User: My starting design is a nanobody against bacterial small ribosomal subunit protein bS6. How does it sit?

Target: MPAHFTGVSVERSAMRKYELVVLLHPDLEIDVDTPITKIESIITNAGGTVTKKDNWGKRKLAYKIRKQDFAVYVCFDLMVEPAKVAKIENDILLTEEIMRHIIVATTATEPVAEDKKDEKKTDKKEVKEEVEEKEGK

Starting binder: QVQLQESGGGLVQSGGSLRLSCAASRNIISRLGVGWYRQAPGNQRELVASIIRSGTTNYVDSVKGRFTISRDIAENTVYLQMNSLNPEDTAVYYCKGVDTLPRGFDSYWGKGTQVTVSS

Predicted starting complex, target first:
Amino acid sequence: MPAHFTGVSVERSAMRKYELVVLLHPDLEIDVDTPITKIESIITNAGGTVTKKDNWGKRKLAYKIRKQDFAVYVCFDLMVEPAKVAKIENDILLTEEIMRHIIVATTATEPVAEDKKDEKKTDKKEVKEEVEEKEGK
Amino acid sequence: QVQLQESGGGLVQSGGSLRLSCAASRNIISRLGVGWYRQAPGNQRELVASIIRSGTTNYVDSVKGRFTISRDIAENTVYLQMNSLNPEDTAVYYCKGVDTLPRGFDSYWGKGTQVTVSS
């Protein structure tokens, strides 16, 4: 749908929390740091920040992916602008080591534990206004 | 083309020690993640120990404290020192190398060396 509407995109887009799960080729269980570093770079190149990474190890798949019965599961917590999620996904799809991925937004907003404050506020009134608009109909 | 060749297997009494070697045909050990796997008859191959490019090592619980993986970049070889061997360690041992290239990866297997631990 072509965007017509006055993109009221906020100059400073709000960072959102996402979970990214990647399924790596099982051979990589003996060199998992290299693909993890590649994924961290993909996220930072999109302006995001990795807040947590967990290697869940090699696990058996319910069905074959790329002729493999196993995959190495690695999970990332990250903060990134929603508009940049598509770039992360595209760069992941170009990464041969990653057989599959899933990225989802979390519903909970975590406090940003950074020292630096935002120059502009991320407004809850914008969220409030949208909710009230839908309800005021 | 990279080839890996294991050596150092053999017959040893329970409680004894062996050192396995995995030599690469090219000067690339510093670039590879290397794992030692073993396969007993009727079982699937299982990872036993690994050393990644940074030098970090990992072991499965059944060999921790008994096995030590190491590498010698100058000799282009990865070693598995196996101490306090027991009959359950009897298997064909394989080394596997993984080279993570900028756009993908390659992996290489050795042909295996037999380790037999007598009671």

Expert: All structures and binding effects here are predictions, not measurements. Numbering runs sequentially along each chain.

The binder covers an acidic, largely helical patch. Its framework Tyr37 and Leu47 meet target Glu29, while CDR2 lies along target Ile30 to Thr34. In CDR3, Lys96 forms a salt bridge with target Asp27, Val98 and Phe105 pack nearby, and Leu101 and Pro102 make backbone hydrogen bonds to target Lys38.

User: Where does a candidate with proline in place of Gly35 and tyrosine in place of Phe105 stand against this parent?

Expert: Behind it in predicted binding, so the parent stays. Binder Gly35, in CDR1, grazes target Ile30, and Phe105 rests against target His25, Asp27 and Glu97. The candidate has no reliable pose, and neither edit can be singled out.

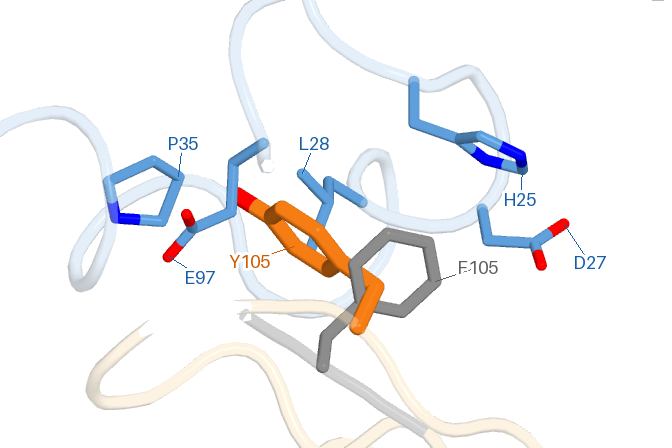
Tyrosine (orange) in place of Phe105 (gray), overlaid on the parent's pose near target His25, Asp27 and Glu97 (blue). These views use one predicted model apiece and draw its polar contacts as dashes; a bond that most other predictions lack is treated as absent in the text.

User: Would you expect serine in place of Gly33, with isoleucine in place of Thr57, to loosen the binder's hold?

Expert: No, the predicted hold tightens, and this becomes the parent. In CDR1, Gly33 only brushes target Ile30 and Asp31, whereas serine packs against Asp31 and hydrogen-bonds to it. Position 57, in CDR2, has no lasting contact either way. A hydroxyl suits a carboxylate, but either edit could supply the gain.

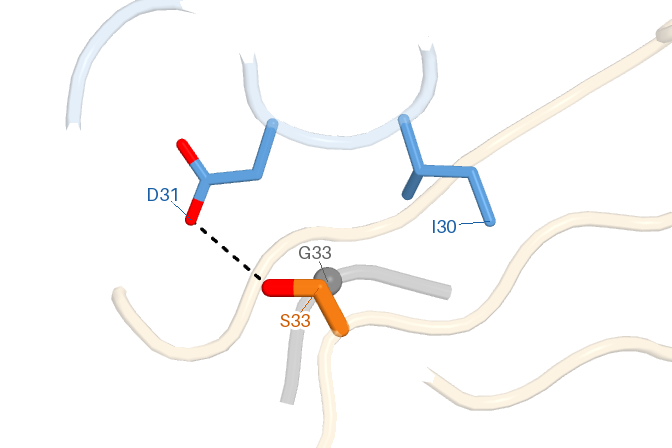
Serine in place of Gly33, beside target Ile30 and Asp31.

User: Would glutamine in place of Ile52 likely compromise the hold?

Expert: Unlikely; the modelled hold tightens, and glutamine is carried forward. Isoleucine at this CDR2 position simply leans on target Asp31. Glutamine packs against target Ile30, Asp31 and Asp33 and hydrogen-bonds to the backbone of Val32 and Asp33. Its amide probably helps by satisfying groups that a hydrocarbon cannot. Binder Ser54 also gains a hydrogen bond to target Asp33.

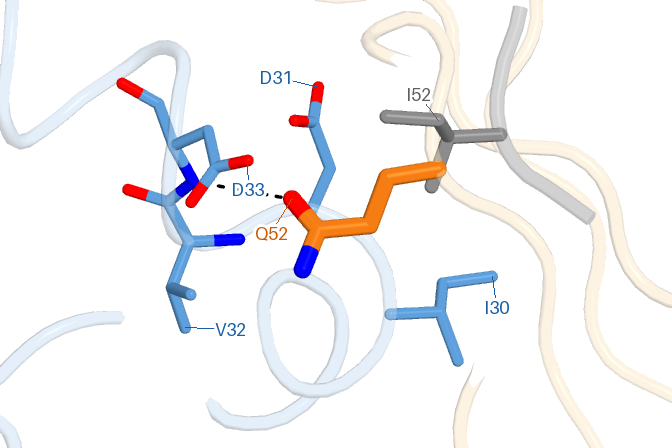
Glutamine in place of Ile52, along target Ile30 to Asp33.

User: Hypothetically, would tryptophan in place of Val98 and phenylalanine in place of Thr100 make binding worse or better?

Expert: Far worse, by prediction. In the parent's CDR3, Val98 sits against target Asp27 and Ile30, while Thr100 hydrogen-bonds to target Asp31 and touches Thr34. No dependable pose emerges with the aromatics, which may be too bulky.

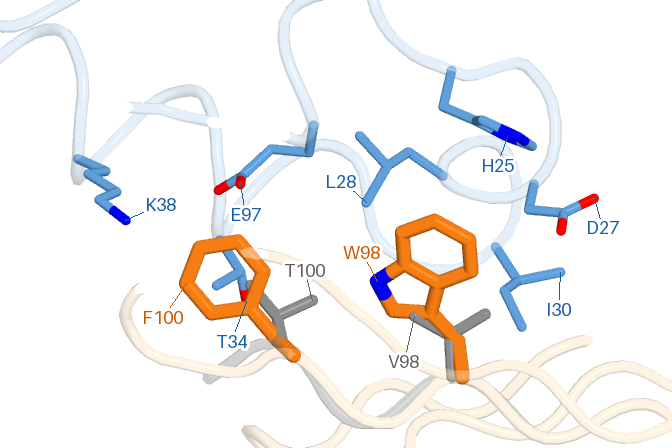
Tryptophan in place of Val98 and phenylalanine in place of Thr100, near target Asp27, Ile30 and Thr34.

User: Where does lysine in place of Ser33, with glutamate in place of Gly104, leave the binder?

Expert: Far behind the parent in computed binding. Lysine trades serine's hydrogen bond for a salt bridge with target Asp31, but binder Gln52 loses contacts with target Ile30 and Asp33. In CDR3, Gly104 skims target Lys38, Glu96 and Glu97, whereas glutamate finds no stable partner. Crowding or repulsion between acids could outweigh the new bridge.

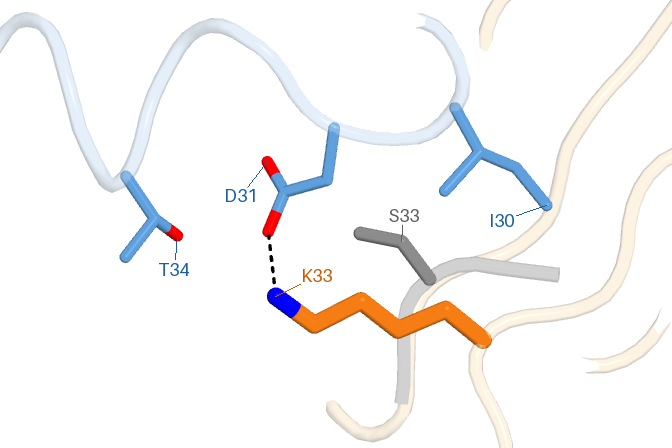
Lysine in place of Ser33, near target Ile30, Asp31 and Thr34.

User: Would you expect glutamate in place of Gly35 and proline in place of Arg103 to loosen the hold?

Expert: Yes, the predicted hold loosens greatly. Binder Gly35 lightly touches target Ile30, as Arg103 in CDR3 does target Glu96. The candidate cannot be placed confidently; added bulk, negative charge or loop strain might be responsible.

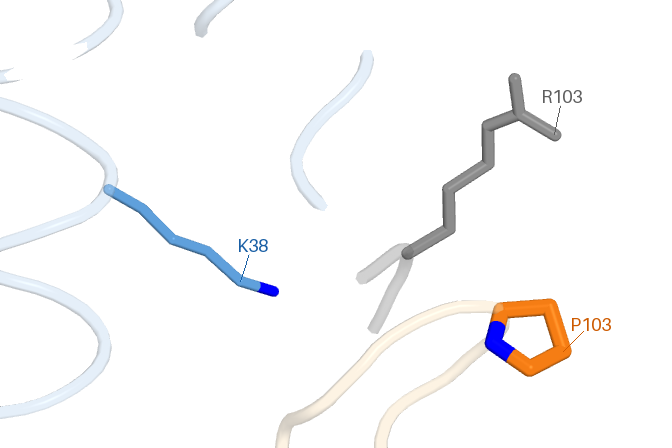
Proline in place of Arg103, overlaid on the parent's pose near target Lys38.

User: Would arginine in place of Ser50 and glutamate in place of Pro102 likely compromise the hold?

Expert: Yes, severely, in the prediction. Ser50 in CDR2 packs against target Ile30, but arginine merely grazes target Leu28. Glutamate loses Pro102's backbone bond to target Lys38. The pose shifts, and binder Ser33 and Gln52 also lose their packing on Ile30, perhaps because arginine needs more room.

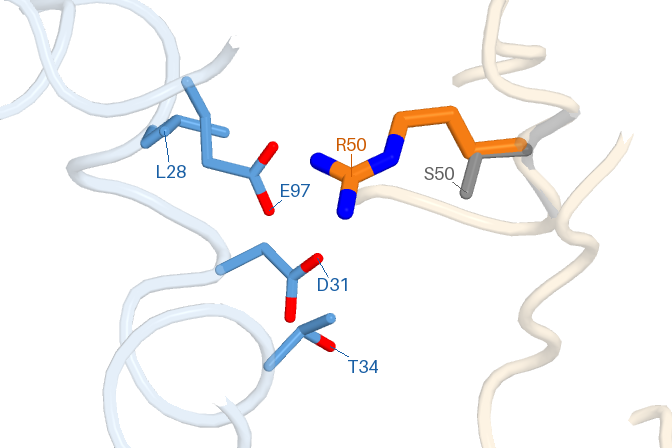
Arginine in place of Ser50, with the parent overlaid on the new pose near target Leu28 and Asp31.

User: Would tyrosine in place of Gly35 make binding worse or better?

Expert: Much worse, as modelled. Glycine's faint contact with target Ile30 gives way to an uncertain pose. This lone edit suggests that binder position 35 has little room for a side chain.

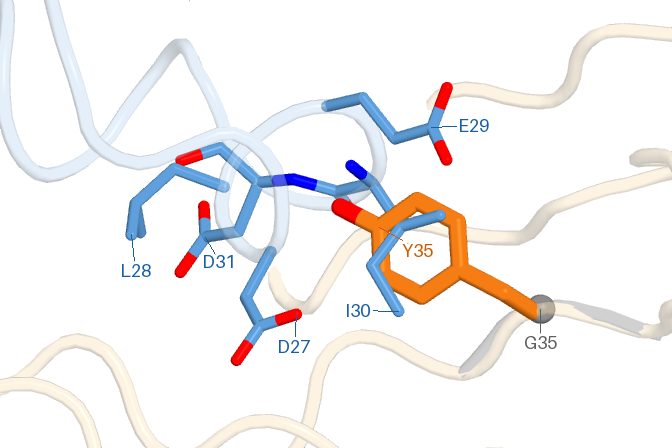
Tyrosine in place of Gly35, overlaid on the parent's pose near target Asp27 to Asp31.

User: Where does a candidate with glycine in place of both Ser33 and Leu101 stand?

Expert: Ahead in predicted binding, making it the parent. Binder positions 33 and 100 lose their hydrogen bonds to target Asp31, while position 101 keeps its backbone bond to target Lys38, a bond that needs no binder side chain. Binder Arg53 gains a backbone bond to Asp31, and Phe105 reaches target Glu96. Flexibility may let the loops settle, though neither edit is isolated.

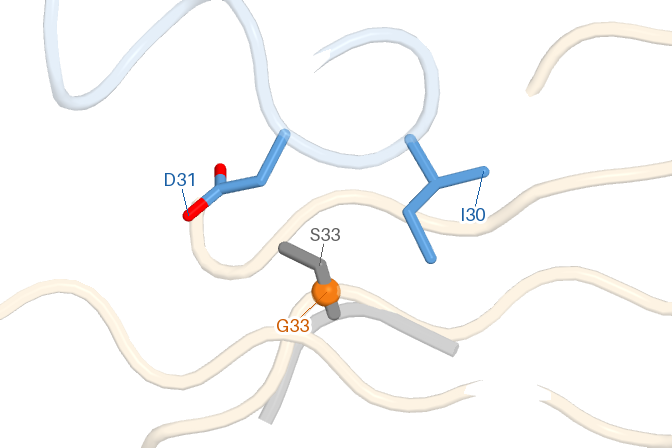
Glycine in place of Ser33, beside target Ile30 and Asp31.

User: Would you expect arginine in place of Ser107 to loosen the hold?

Expert: No, the computed hold is about unchanged, and the parent stays. This CDR3 position exchanges a hydrogen bond to target Asp27 for a salt bridge, while binder Phe105 loses target Glu96. The effects may cancel.

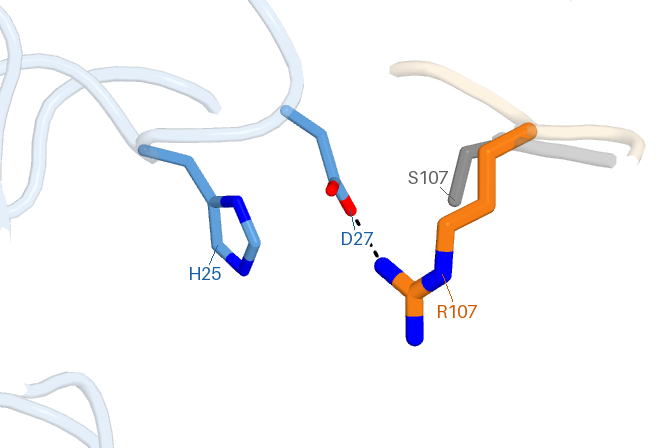
Arginine in place of Ser107, near target His25 and Asp27.

User: Would arginine in place of Gly35 likely compromise the hold?

Expert: Yes, a large loss is predicted. Glycine just reaches target Ile30; arginine yields no trustworthy pose. Even a charge complementary to this acidic patch fares badly, which points toward size.

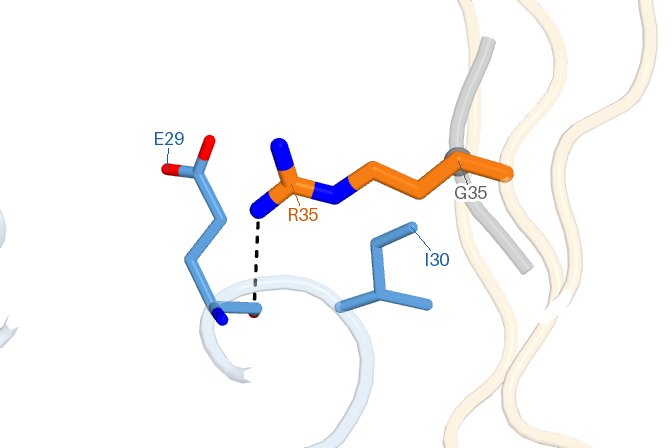
Arginine in place of Gly35, near target Glu29 and Ile30.

User: Hypothetically, would isoleucine in place of Gln52 make binding worse or better?

Expert: Far worse, by prediction. Isoleucine still packs against target Asp31 and Asp33 but loses the bonds to the target backbone. Binder Arg53, Ser54 and Thr56 lose their hydrogen bonds too, suggesting that glutamine organizes CDR2.

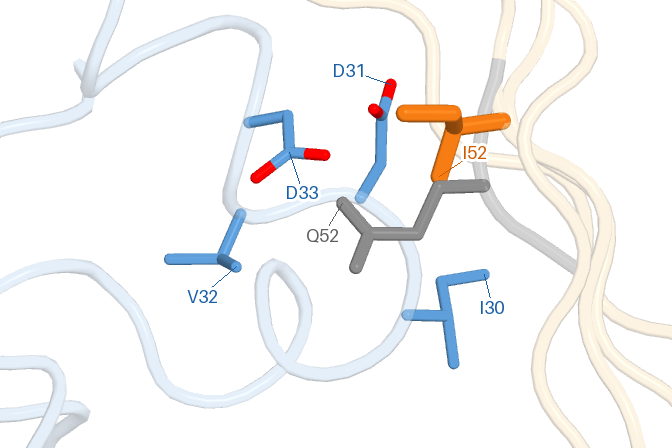
Isoleucine in place of Gln52, along target Ile30 to Asp33.

User: How does aspartate in place of Gly33 compare with the parent?

Expert: Its modelled binding falls far behind. Where glycine brushes target Ile30 and Asp31, aspartate presses on both, bringing two negative charges together. Binder Gln52 loses both bonds to the target backbone, so repulsion and crowding are plausible causes.

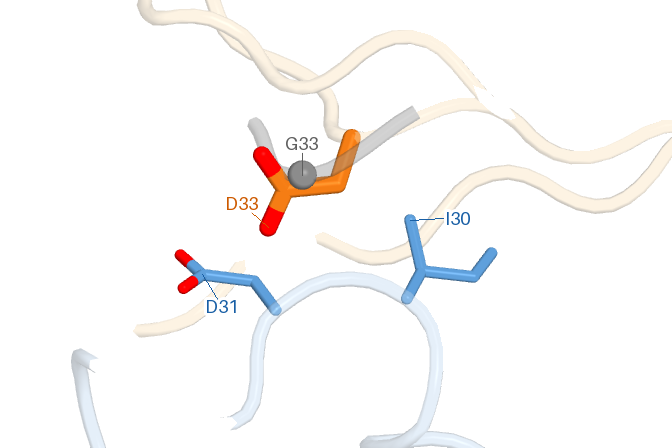
Aspartate in place of Gly33, beside target Ile30 and Asp31.

User: Would lysine in place of Arg53 and asparagine in place of Ser54 loosen the hold?

Expert: No, the expected hold is much the same, so the parent remains. These conservative CDR2 edits preserve, respectively, the backbone bond to target Asp31 and the hydrogen bond to target Asp33. Binder Gln52 gains a bond to Asp33 as Thr56 loses one, possibly an even trade.

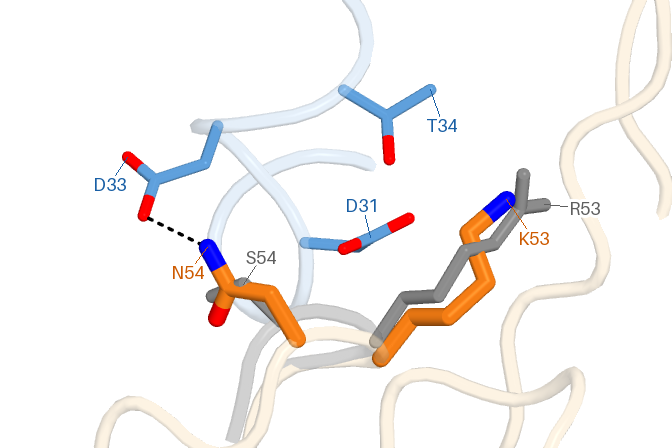
Lysine in place of Arg53 and asparagine in place of Ser54, near target Asp31, Asp33 and Thr34.

User: Would valine in place of Gly35 likely compromise the hold?

Expert: Yes, the predicted hold weakens sharply. No convincing pose remains, so even a modest hydrophobic side chain seems too much where glycine skirts target Ile30.

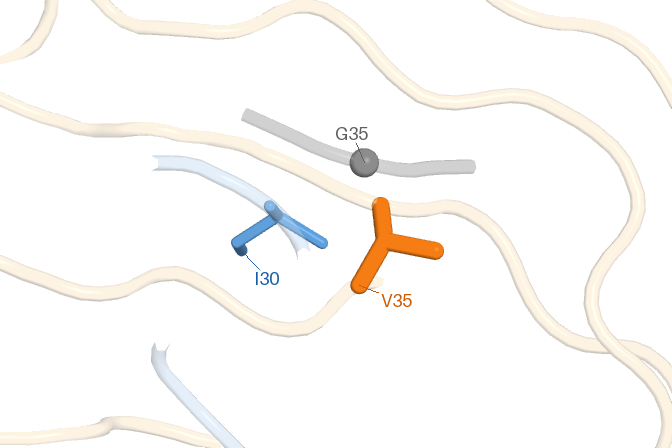
Valine in place of Gly35, beside target Ile30.

User: Would proline in place of Ile51 and leucine in place of Phe105 make binding worse or better?

Expert: Much worse, as computed, and the pose differs. Binder position 51, in CDR2, goes from grazing target Ile30 to a backbone bond with target Arg59. Position 105 leaves the patch around target His25 and Glu97 for one around Val21, Leu23 and Arg100. Proline may distort CDR2, or the aromatic ring may be needed.

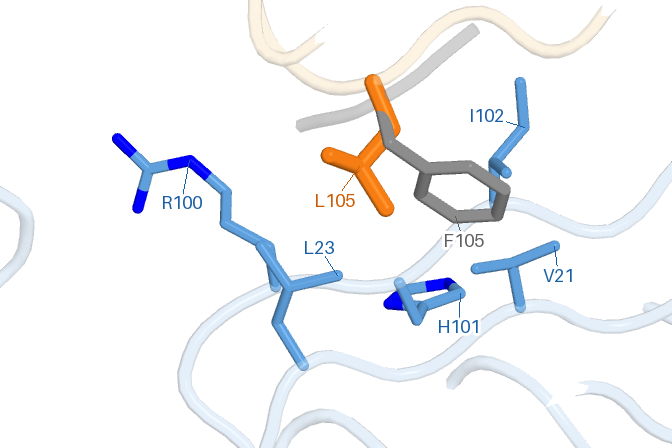
Leucine in place of Phe105, with the parent overlaid on the new pose near target Val21, Leu23 and Arg100.

User: Which design comes out best, and what does this target want?

Expert: The best is this sequence: QVQLQESGGGLVQSGGSLRLSCAASRNIISRLGVGWYRQAPGNQRELVASIQRSGTINYVDSVKGRFTISRDIAENTVYLQMNSLNPEDTAVYYCKGVDTGPRGFDSYWGKGTQVTVSS

It carries glutamine in place of Ile52, isoleucine in place of Thr57 and glycine in place of Leu101. Its predicted binding is far better than the starting design's, with a confidently modelled interface.

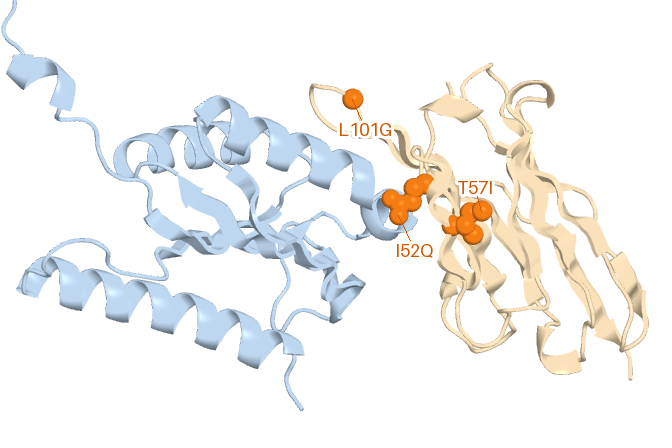
The final complex, with the target pale blue, the binder pale orange and changed side chains as orange spheres.

The predictions favor a polar CDR2, with Gln52 bonding to the backbone of target Val32 and Asp33, supported by small hydrogen-bonding side chains at binder positions 54 and 56. They retain binder Tyr37, Leu47, Ser50 and Val98 around target Ile30, a positive Lys96 against target Asp27, an aromatic Phe105 by target His25 and Glu97, and CDR3 backbone against target Lys38, though these are not individually tested.

They also favor glycine at binder position 35 and glycine or serine at 33. They disfavor added bulk around target Ile30, an acid facing target Asp31, and edits that cost Gln52 its hydrogen bonds to the target backbone.